# Designing a minibinder for a TubC docking domain

An exposed strand edge poses a chemical problem: its backbone groups and neighbouring nonpolar side chains must be matched without stranding nearby charges away from water. Such a site, bordered by a loop and helices, was offered by the TubC N-terminal docking domain-containing protein from Azotobacter.

Target sequence: MNAFEIIRRAKDEGVTLTPKGNRLHLEAKHLPPPDLLAELKAHKALVIEILNAAKDHPRRNAWTVSMPGYRFTLIGPFMSRNQALAIARWRWGDADIVD

Starting minibinder: GKARKIEVRLHFDLDDDVNLIAEVYRFLEELLKKYAKDVEVTLILDDGESPEEMIEELKEQLKGQLSDEDVEEIIEAFKEFLEEELRRRR

A model of the two together, with the target as the first chain:
């Protein structure tokens, strides 16, 4: 099972995964399947890498837009940072997205 | 009578033996079901505890939810189980 499939399965099983440096924090309100735990243990580093990449580019329905001397919240459909940035710059050429 | 619900957290490291994690989780869940109608054991990996810390943390968590007598019974049973499981894995 590849790391993307492991992460998807974790979500389906109600497991919350949070990368913390080189450690993987797991929280679950029931025992996850032991084979899932074994897969997470075996692929920990790659799972952490994928989750950190996703953390940097989450989909959101609200983004803080920054322009010289001005900030506001752009509210819309769920979109990635790059999509939000494209929309903001279409309307305001100097716009940037502030995390 | 039984408590309505017991909620506890169980801490291991992801590097711990998966079978040990599963056996301890299942034992604790079954043990606590004797004292409450509903039991929620939250598994947390990445903040592993020593056996002694795990026992003490469990005791502290249960004190707010059960009588002192019930807590002592649970801790005695859990400690015996945990010591046996760790001995079998040496």
């Amino acid at each position: 099972m590849n790391a993307f499939e492991i992460i998807r399965r974790a979500k389906d099983e109600g497991v919350t995964l949070t990368p913390k440096g080189n450690r993987l924090h797991l929280e679950a309100k029931h025992l996850p399947p032991p084979d899932l735990l074994a897969e997470l243990k075996a692929h920990k580093a790659l799972v952490i890498e994928i989750l950190n990449a996703a953390k940097d580019h989450p989909r959101r329905n609200a983004w803080t837009v920054s322009m010289p001397g001005y900030r506001f919240t752009l509210i819309g459909p769920f979109m990635s940072r790059n999509q939000a940035l494209a929309i903001a710059r279409w309307r305001w050429g100097d716009a940037d997205i502030v995390d | 009578g039984k408590a309505r619900k017991i909620e506890v957290r169980l801490h291991f490291d992801l590097d711990d033996d998966v079978n040990l994690i599963a056996e301890v989780y299942r034992f604790l869940e079954e043990l606590l079901k004797k004292y409450a109608k509903d039991v929620e054991v939250t598994l947390i990996l990445d903040d592993g505890e020593s056996p002694e810390e795990m026992i003490e943390e469990l005791k502290e968590q249960l004190k707010g939810q059960l009588s002192d007598e019930d807590v002592e019974e649970i801790i005695e049973a859990f400690k015996e189980f945990l010591e046996e499981e760790l001995r079998r894995r040496r």

All structures and outcomes here were computed, not measured. Each mutant was made from, and compared with, the best design so far, called the incumbent.

## Asp13→Lys

Binder Asp13, in the first strand, only grazed target Arg23. Within the binder, the change increased predicted affinity, and it was kept. Lys13 made no lasting target contact, but binder Asp47 gained a salt bridge to Arg23 and binder Val18 reached target Ala38. The benefit was probably indirect.

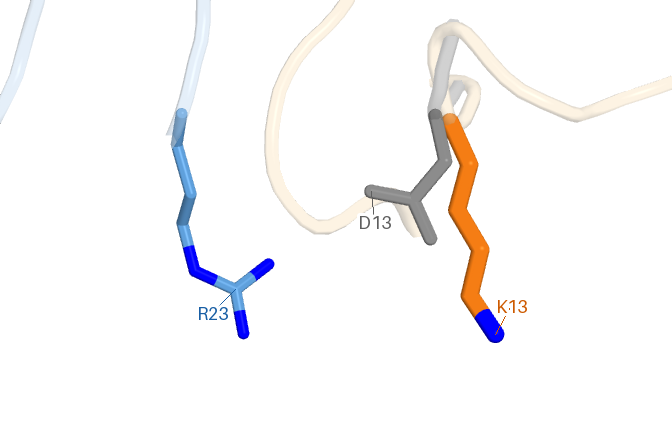
Asp13→Lys beside target Arg23, with the old side chain gray, the new one orange and target residues blue. These views use one predicted model apiece and draw its polar contacts as dashes; some don't hold up in repeat predictions, and the text doesn't count them.

## Leu14→Trp

Binder Leu14, in a loop, lay against target Leu24 and Lys44. The mutant was predicted to bind more tightly and became the incumbent. Trp14 also reached target Leu26, Leu40 and Lys41, hydrogen-bonding to the last through its backbone. The broad indole probably filled this largely nonpolar hollow better. Elsewhere, binder Arg9 paired with target Glu27 and binder Leu43 met target Leu26, while the Ala38 contact lapsed.

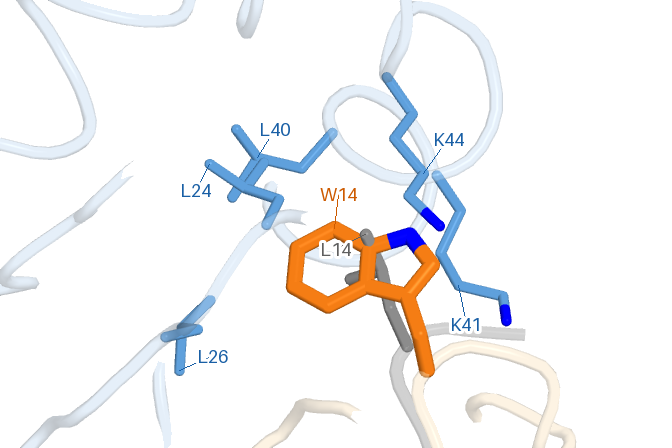
Leu14→Trp among target Leu24, Leu26, Leu40, Lys41 and Lys44.

## Leu43→His/Ile44→Leu/Leu45→Lys

In the binder's second strand, Leu43 touched target Leu26 and Pro32, Ile44 touched Glu27, and Leu45 touched Leu26. Backbone hydrogen bonds joined Leu43 to target Ala28 and Leu45 to Leu26. The computed verdict was much worse binding, and no reliable complex emerged. Polar groups against target Leu26 may have been costly, though no mutation was isolated.

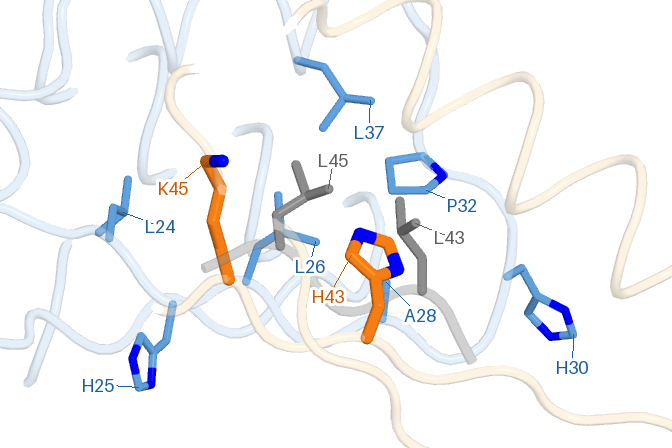
Leu43→His and Leu45→Lys near target Leu24, Leu26, Ala28, Pro32 and Leu37.

## Asp15→Asn/Asp16→His/Leu45→Asp

In the binder's loop, Asp15 brushed target Lys41 and the Asp16 backbone hydrogen-bonded to it; binder Leu45 paired with target Leu26. These mutations seemed to diminish predicted affinity greatly, leaving the binder's placement uncertain. Burying a carboxylate at position 45 was one plausible cause, and removing acids near a lysine another.

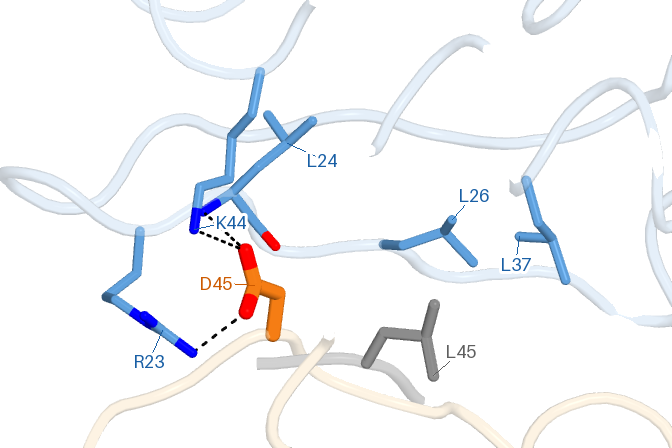
Leu45→Asp near target Arg23, Leu24, Leu26, Leu37 and Lys44.

## Ala22→Ser

Binder Ala22, in the first helix, rested against target Leu31. In the serine mutant, modelled recognition was essentially intact, and the incumbent stayed. Ser22 only skimmed Leu31 and Pro34, suggesting that alanine's small contact had contributed little.

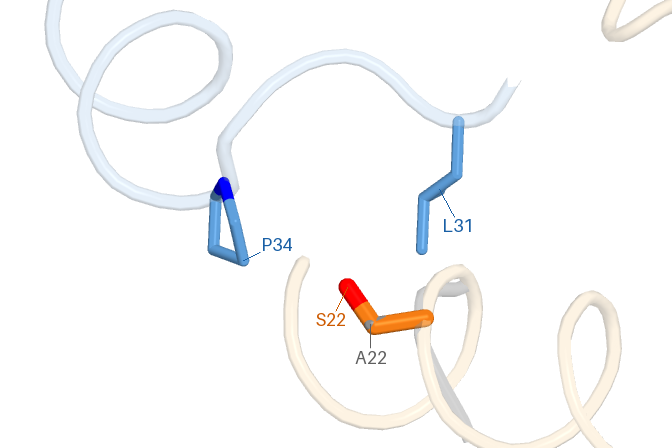
Ala22→Ser beside target Leu31 and Pro34.

## Ala22→Val/Leu45→Val/Asp47→Glu

Binder Ala22 touched target Leu31, Leu45 paired with target Leu26, and loop residue Asp47 formed a salt bridge with target Arg23. Together, the mutations were predicted to benefit binding, and all were carried forward.

Val22 added target Pro34, Val45 preserved the strand pairing, and Glu47 moved its salt bridge to target Lys44 while still touching Arg23. Binder Val18 regained target Ala38, and Leu43 reached target Leu37. Closer nonpolar fit and valine's preference for strands may both have helped, but credit could not be divided.

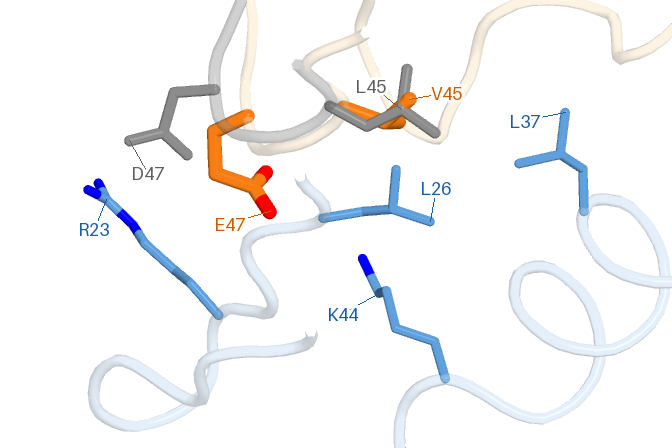
Leu45→Val and Asp47→Glu with target Arg23, Leu26, Leu37 and Lys44.

## Arg26→Phe/Leu43→Tyr/Asp46→Pro

Binder Arg26 leaned on target Leu31, Leu43 nestled among target Leu26, Pro32 and Leu37, and Asp46 hydrogen-bonded to target His25. The changes sharply decreased predicted affinity, and no dependable binding mode was found. Tyrosine may have fitted leucine's space poorly, while proline could have distorted the end of the strand.

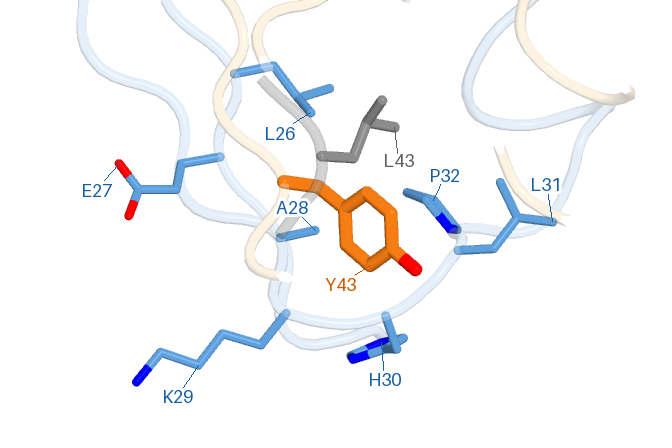
Leu43→Tyr, laid onto the earlier design's pose, near target Leu26, Ala28, His30, Leu31 and Pro32.

## Glu47→Asp

Binder Glu47 touched target Arg23 and paired with target Lys44. This reversion was expected to bind about as tightly as the incumbent, which remained. Asp47 returned its salt bridge to Arg23, so either acid apparently sufficed, and the earlier gain probably came from one or both valines.

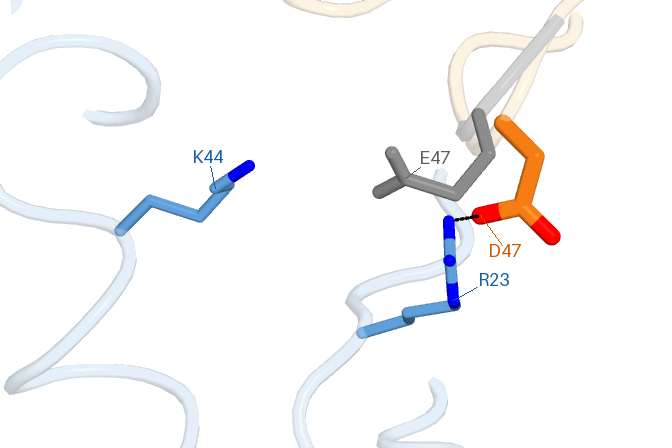
Glu47→Asp with target Arg23 and Lys44.

## Arg26→Gln

Binder Arg26 lay along target Leu31 from the first helix. The computed verdict was steady binding, and arginine stayed. Gln26 held the same contact, which probably relied on side-chain methylenes more than charge.

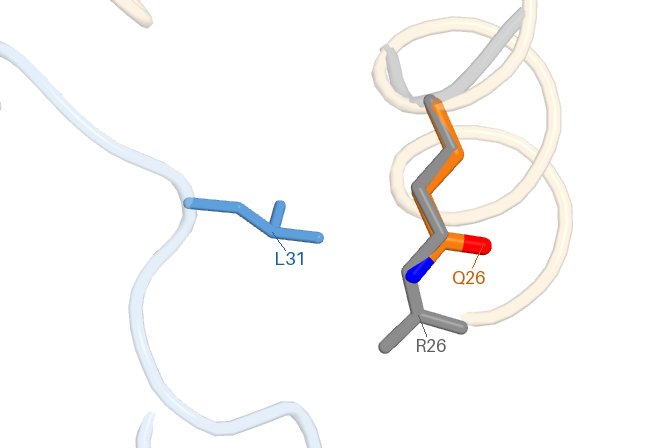
Arg26→Gln beside target Leu31.

## Val22→Thr/Tyr25→Lys/Asp46→Ser

Binder Val22 touched target Leu31 and Pro34, Tyr25 covered target His30 and Leu31 and hydrogen-bonded to the Leu31 backbone, and Asp46 engaged target His25. The combination seemed to diminish predicted affinity severely, yielding no trustworthy complex. Since serine had been tolerated at position 22, losing the ring or the acid was a likelier cause than threonine.

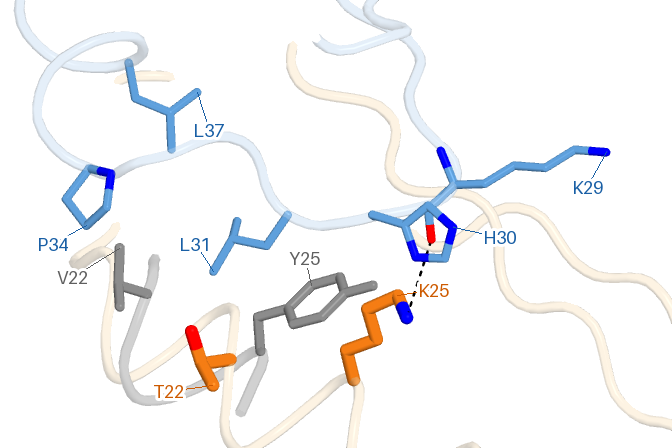
Tyr25→Lys and Val22→Thr near target Lys29, His30, Leu31, Pro34 and Leu37.

## Tyr25→Phe

Binder Tyr25 offered its ring to target His30 and Leu31 and its hydroxyl to the Leu31 backbone. In the mutant, predicted recognition was about equal, so tyrosine remained. Phe25 lost the hydrogen bond but touched both residues, suggesting that the hydroxyl was dispensable.

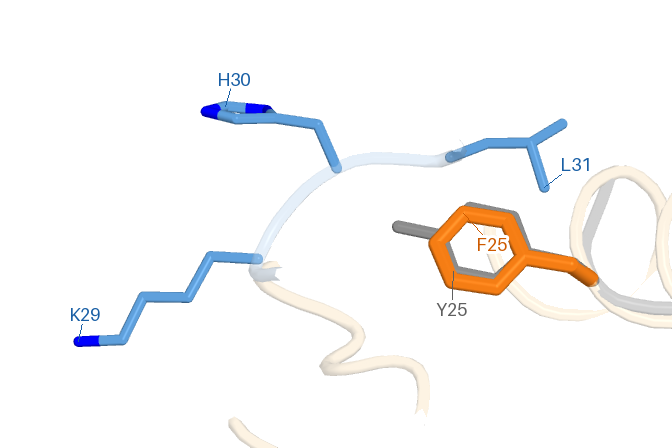
Tyr25→Phe beside target Lys29, His30 and Leu31.

## Ile44→Leu

Binder Ile44 sat against His25 and Glu27 of the target strand. The mutation was predicted to be neutral and was not kept. Leu44 retained only Glu27. This tolerance pointed to positions 43 and 45 as the likely trouble in the earlier triple mutant containing Leu44.

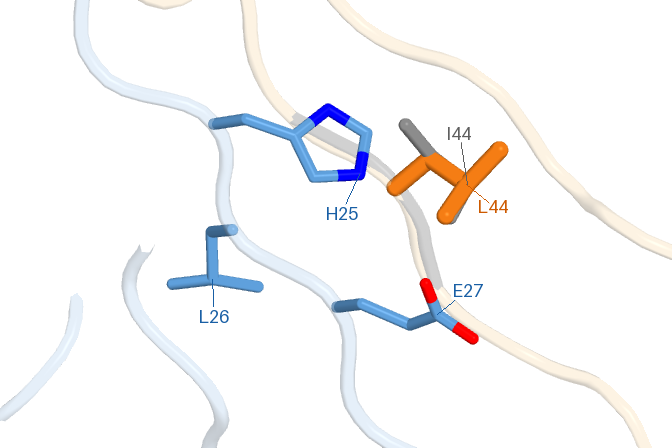
Ile44→Leu opposite target His25, Leu26 and Glu27.

## Ile44→His

Here histidine replaced the same binder isoleucine beside target His25 and Glu27. Predicted affinity was essentially unaltered, and the incumbent stood. His44 touched both and hydrogen-bonded to His25. Binder Asp46 and Glu47 gained salt bridges to target Arg23, while Arg9 lost its bridge to Glu27. This polar face apparently accepted several arrangements.

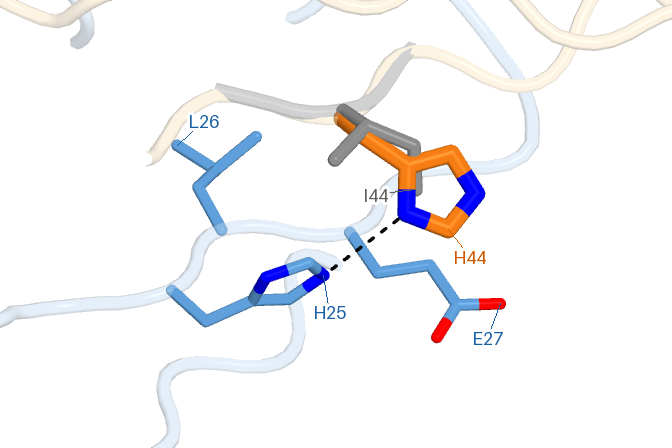
Ile44→His opposite target His25, Leu26 and Glu27.

## Glu40→Arg

Binder Glu40, in the second strand, touched target Lys29. The mutant was modelled as an equally tight binder and was not adopted. Arg40 made no persistent target contact, so the original one was probably peripheral.

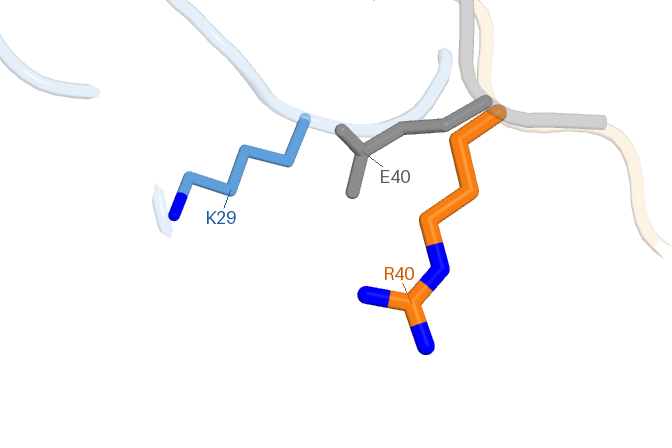
Glu40→Arg near target Lys29.

## Asp15→Ser/Tyr25→His/Leu43→Tyr

The binder's Asp15 backbone hydrogen-bonded to target Lys41, Tyr25 covered target His30 and Leu31, and Leu43 met target Leu26, Pro32 and Leu37. The computed verdict was worsened binding.

Tyr43 preserved the backbone pairing but traded target Leu26 and Leu37 for His30 and Leu31. Binder His25 retained only its side-chain contact with Leu31, and binder Ser15 and Trp14 lacked the former hydrogen bonds to Lys41. Binder Val18 and Arg26 also lost contacts. New salt bridges, from binder Glu40 to Lys29 and Asp46 to Arg23, apparently could not offset these losses.

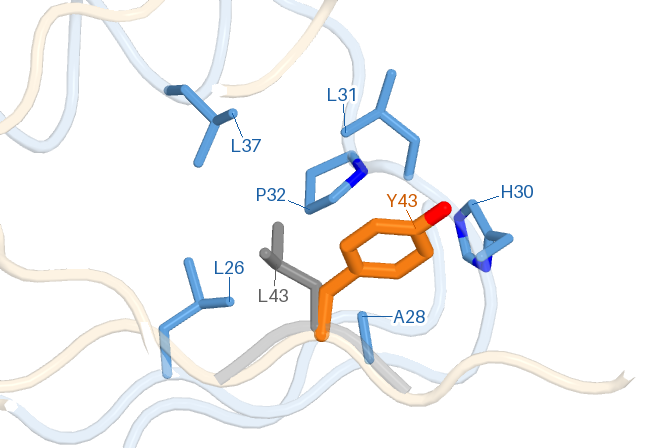
Leu43→Tyr among target Leu26, Ala28, His30, Leu31, Pro32 and Leu37.

## Asp15→Gly/Asp16→Glu/Asp46→Glu

Binder Asp15 and Asp16 held target Lys41 through their backbones, and Asp46 hydrogen-bonded to and rested against target His25. The mutations seemed to diminish predicted affinity greatly. Glu16 and Glu46 kept their hydrogen bonds, but Gly15 and Trp14 lost theirs to Lys41. Glycine may have loosened the loop, although these modest contact changes did not fully explain so large a decline.

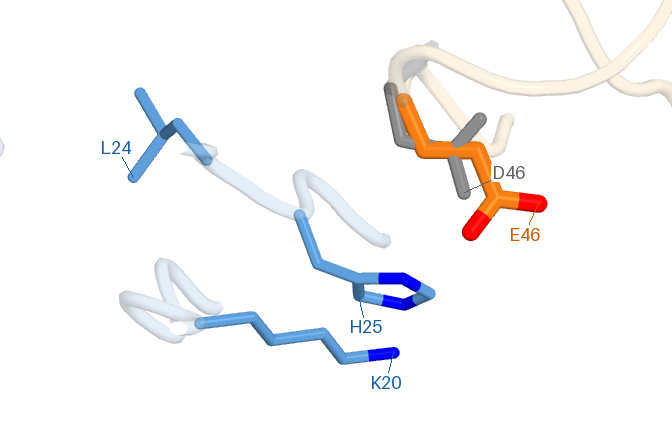
Asp46→Glu near target Lys20, Leu24 and His25.

## What the predictions favored

The best design carried Asp13→Lys/Leu14→Trp/Ala22→Val/Leu45→Val/Asp47→Glu. It was predicted to bind far better than the start, with a confidently modelled interface.

Final sequence: GKARKIEVRLHFKWDDDVNLIVEVYRFLEELLKKYAKDVEVTLIVDEGESPEEMIEELKEQLKGQLSDEDVEEIIEAFKEFLEEELRRRR

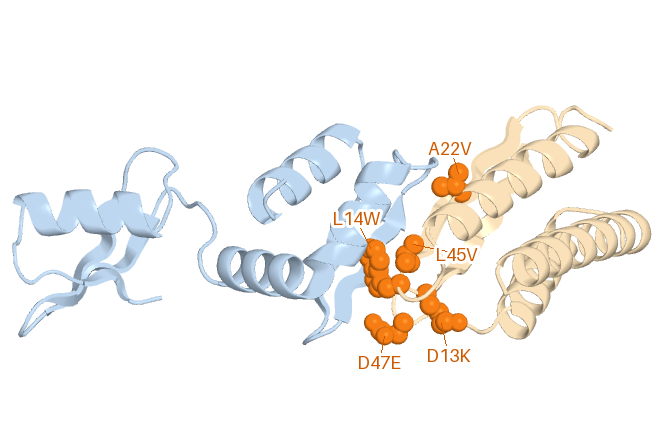
The final complex, with the target pale blue, the binder pale orange and side chains that differ from the start as orange spheres.

The predictions favored tryptophan at binder position 14, reaching between target Leu24, Leu26, Leu40, Lys41 and Lys44 and hydrogen-bonding to the Leu24 backbone. They favored aliphatic residues at binder positions 43 and 45, pairing with the target strand and covering Leu26. Against the target's Leu31 loop, valine suited position 22 and either tyrosine or phenylalanine suited position 25. Lysine outperformed aspartate at 13, either acid served at 47, and positions 26, 40 and 44 tolerated the single substitutions tried.

The changes to avoid were charge at binder position 45, histidine or tyrosine at 43, lysine or histidine at 25, and replacement of Asp15, Asp16 or Asp46. Each appeared only alongside other mutations, so these cautions remained inferences.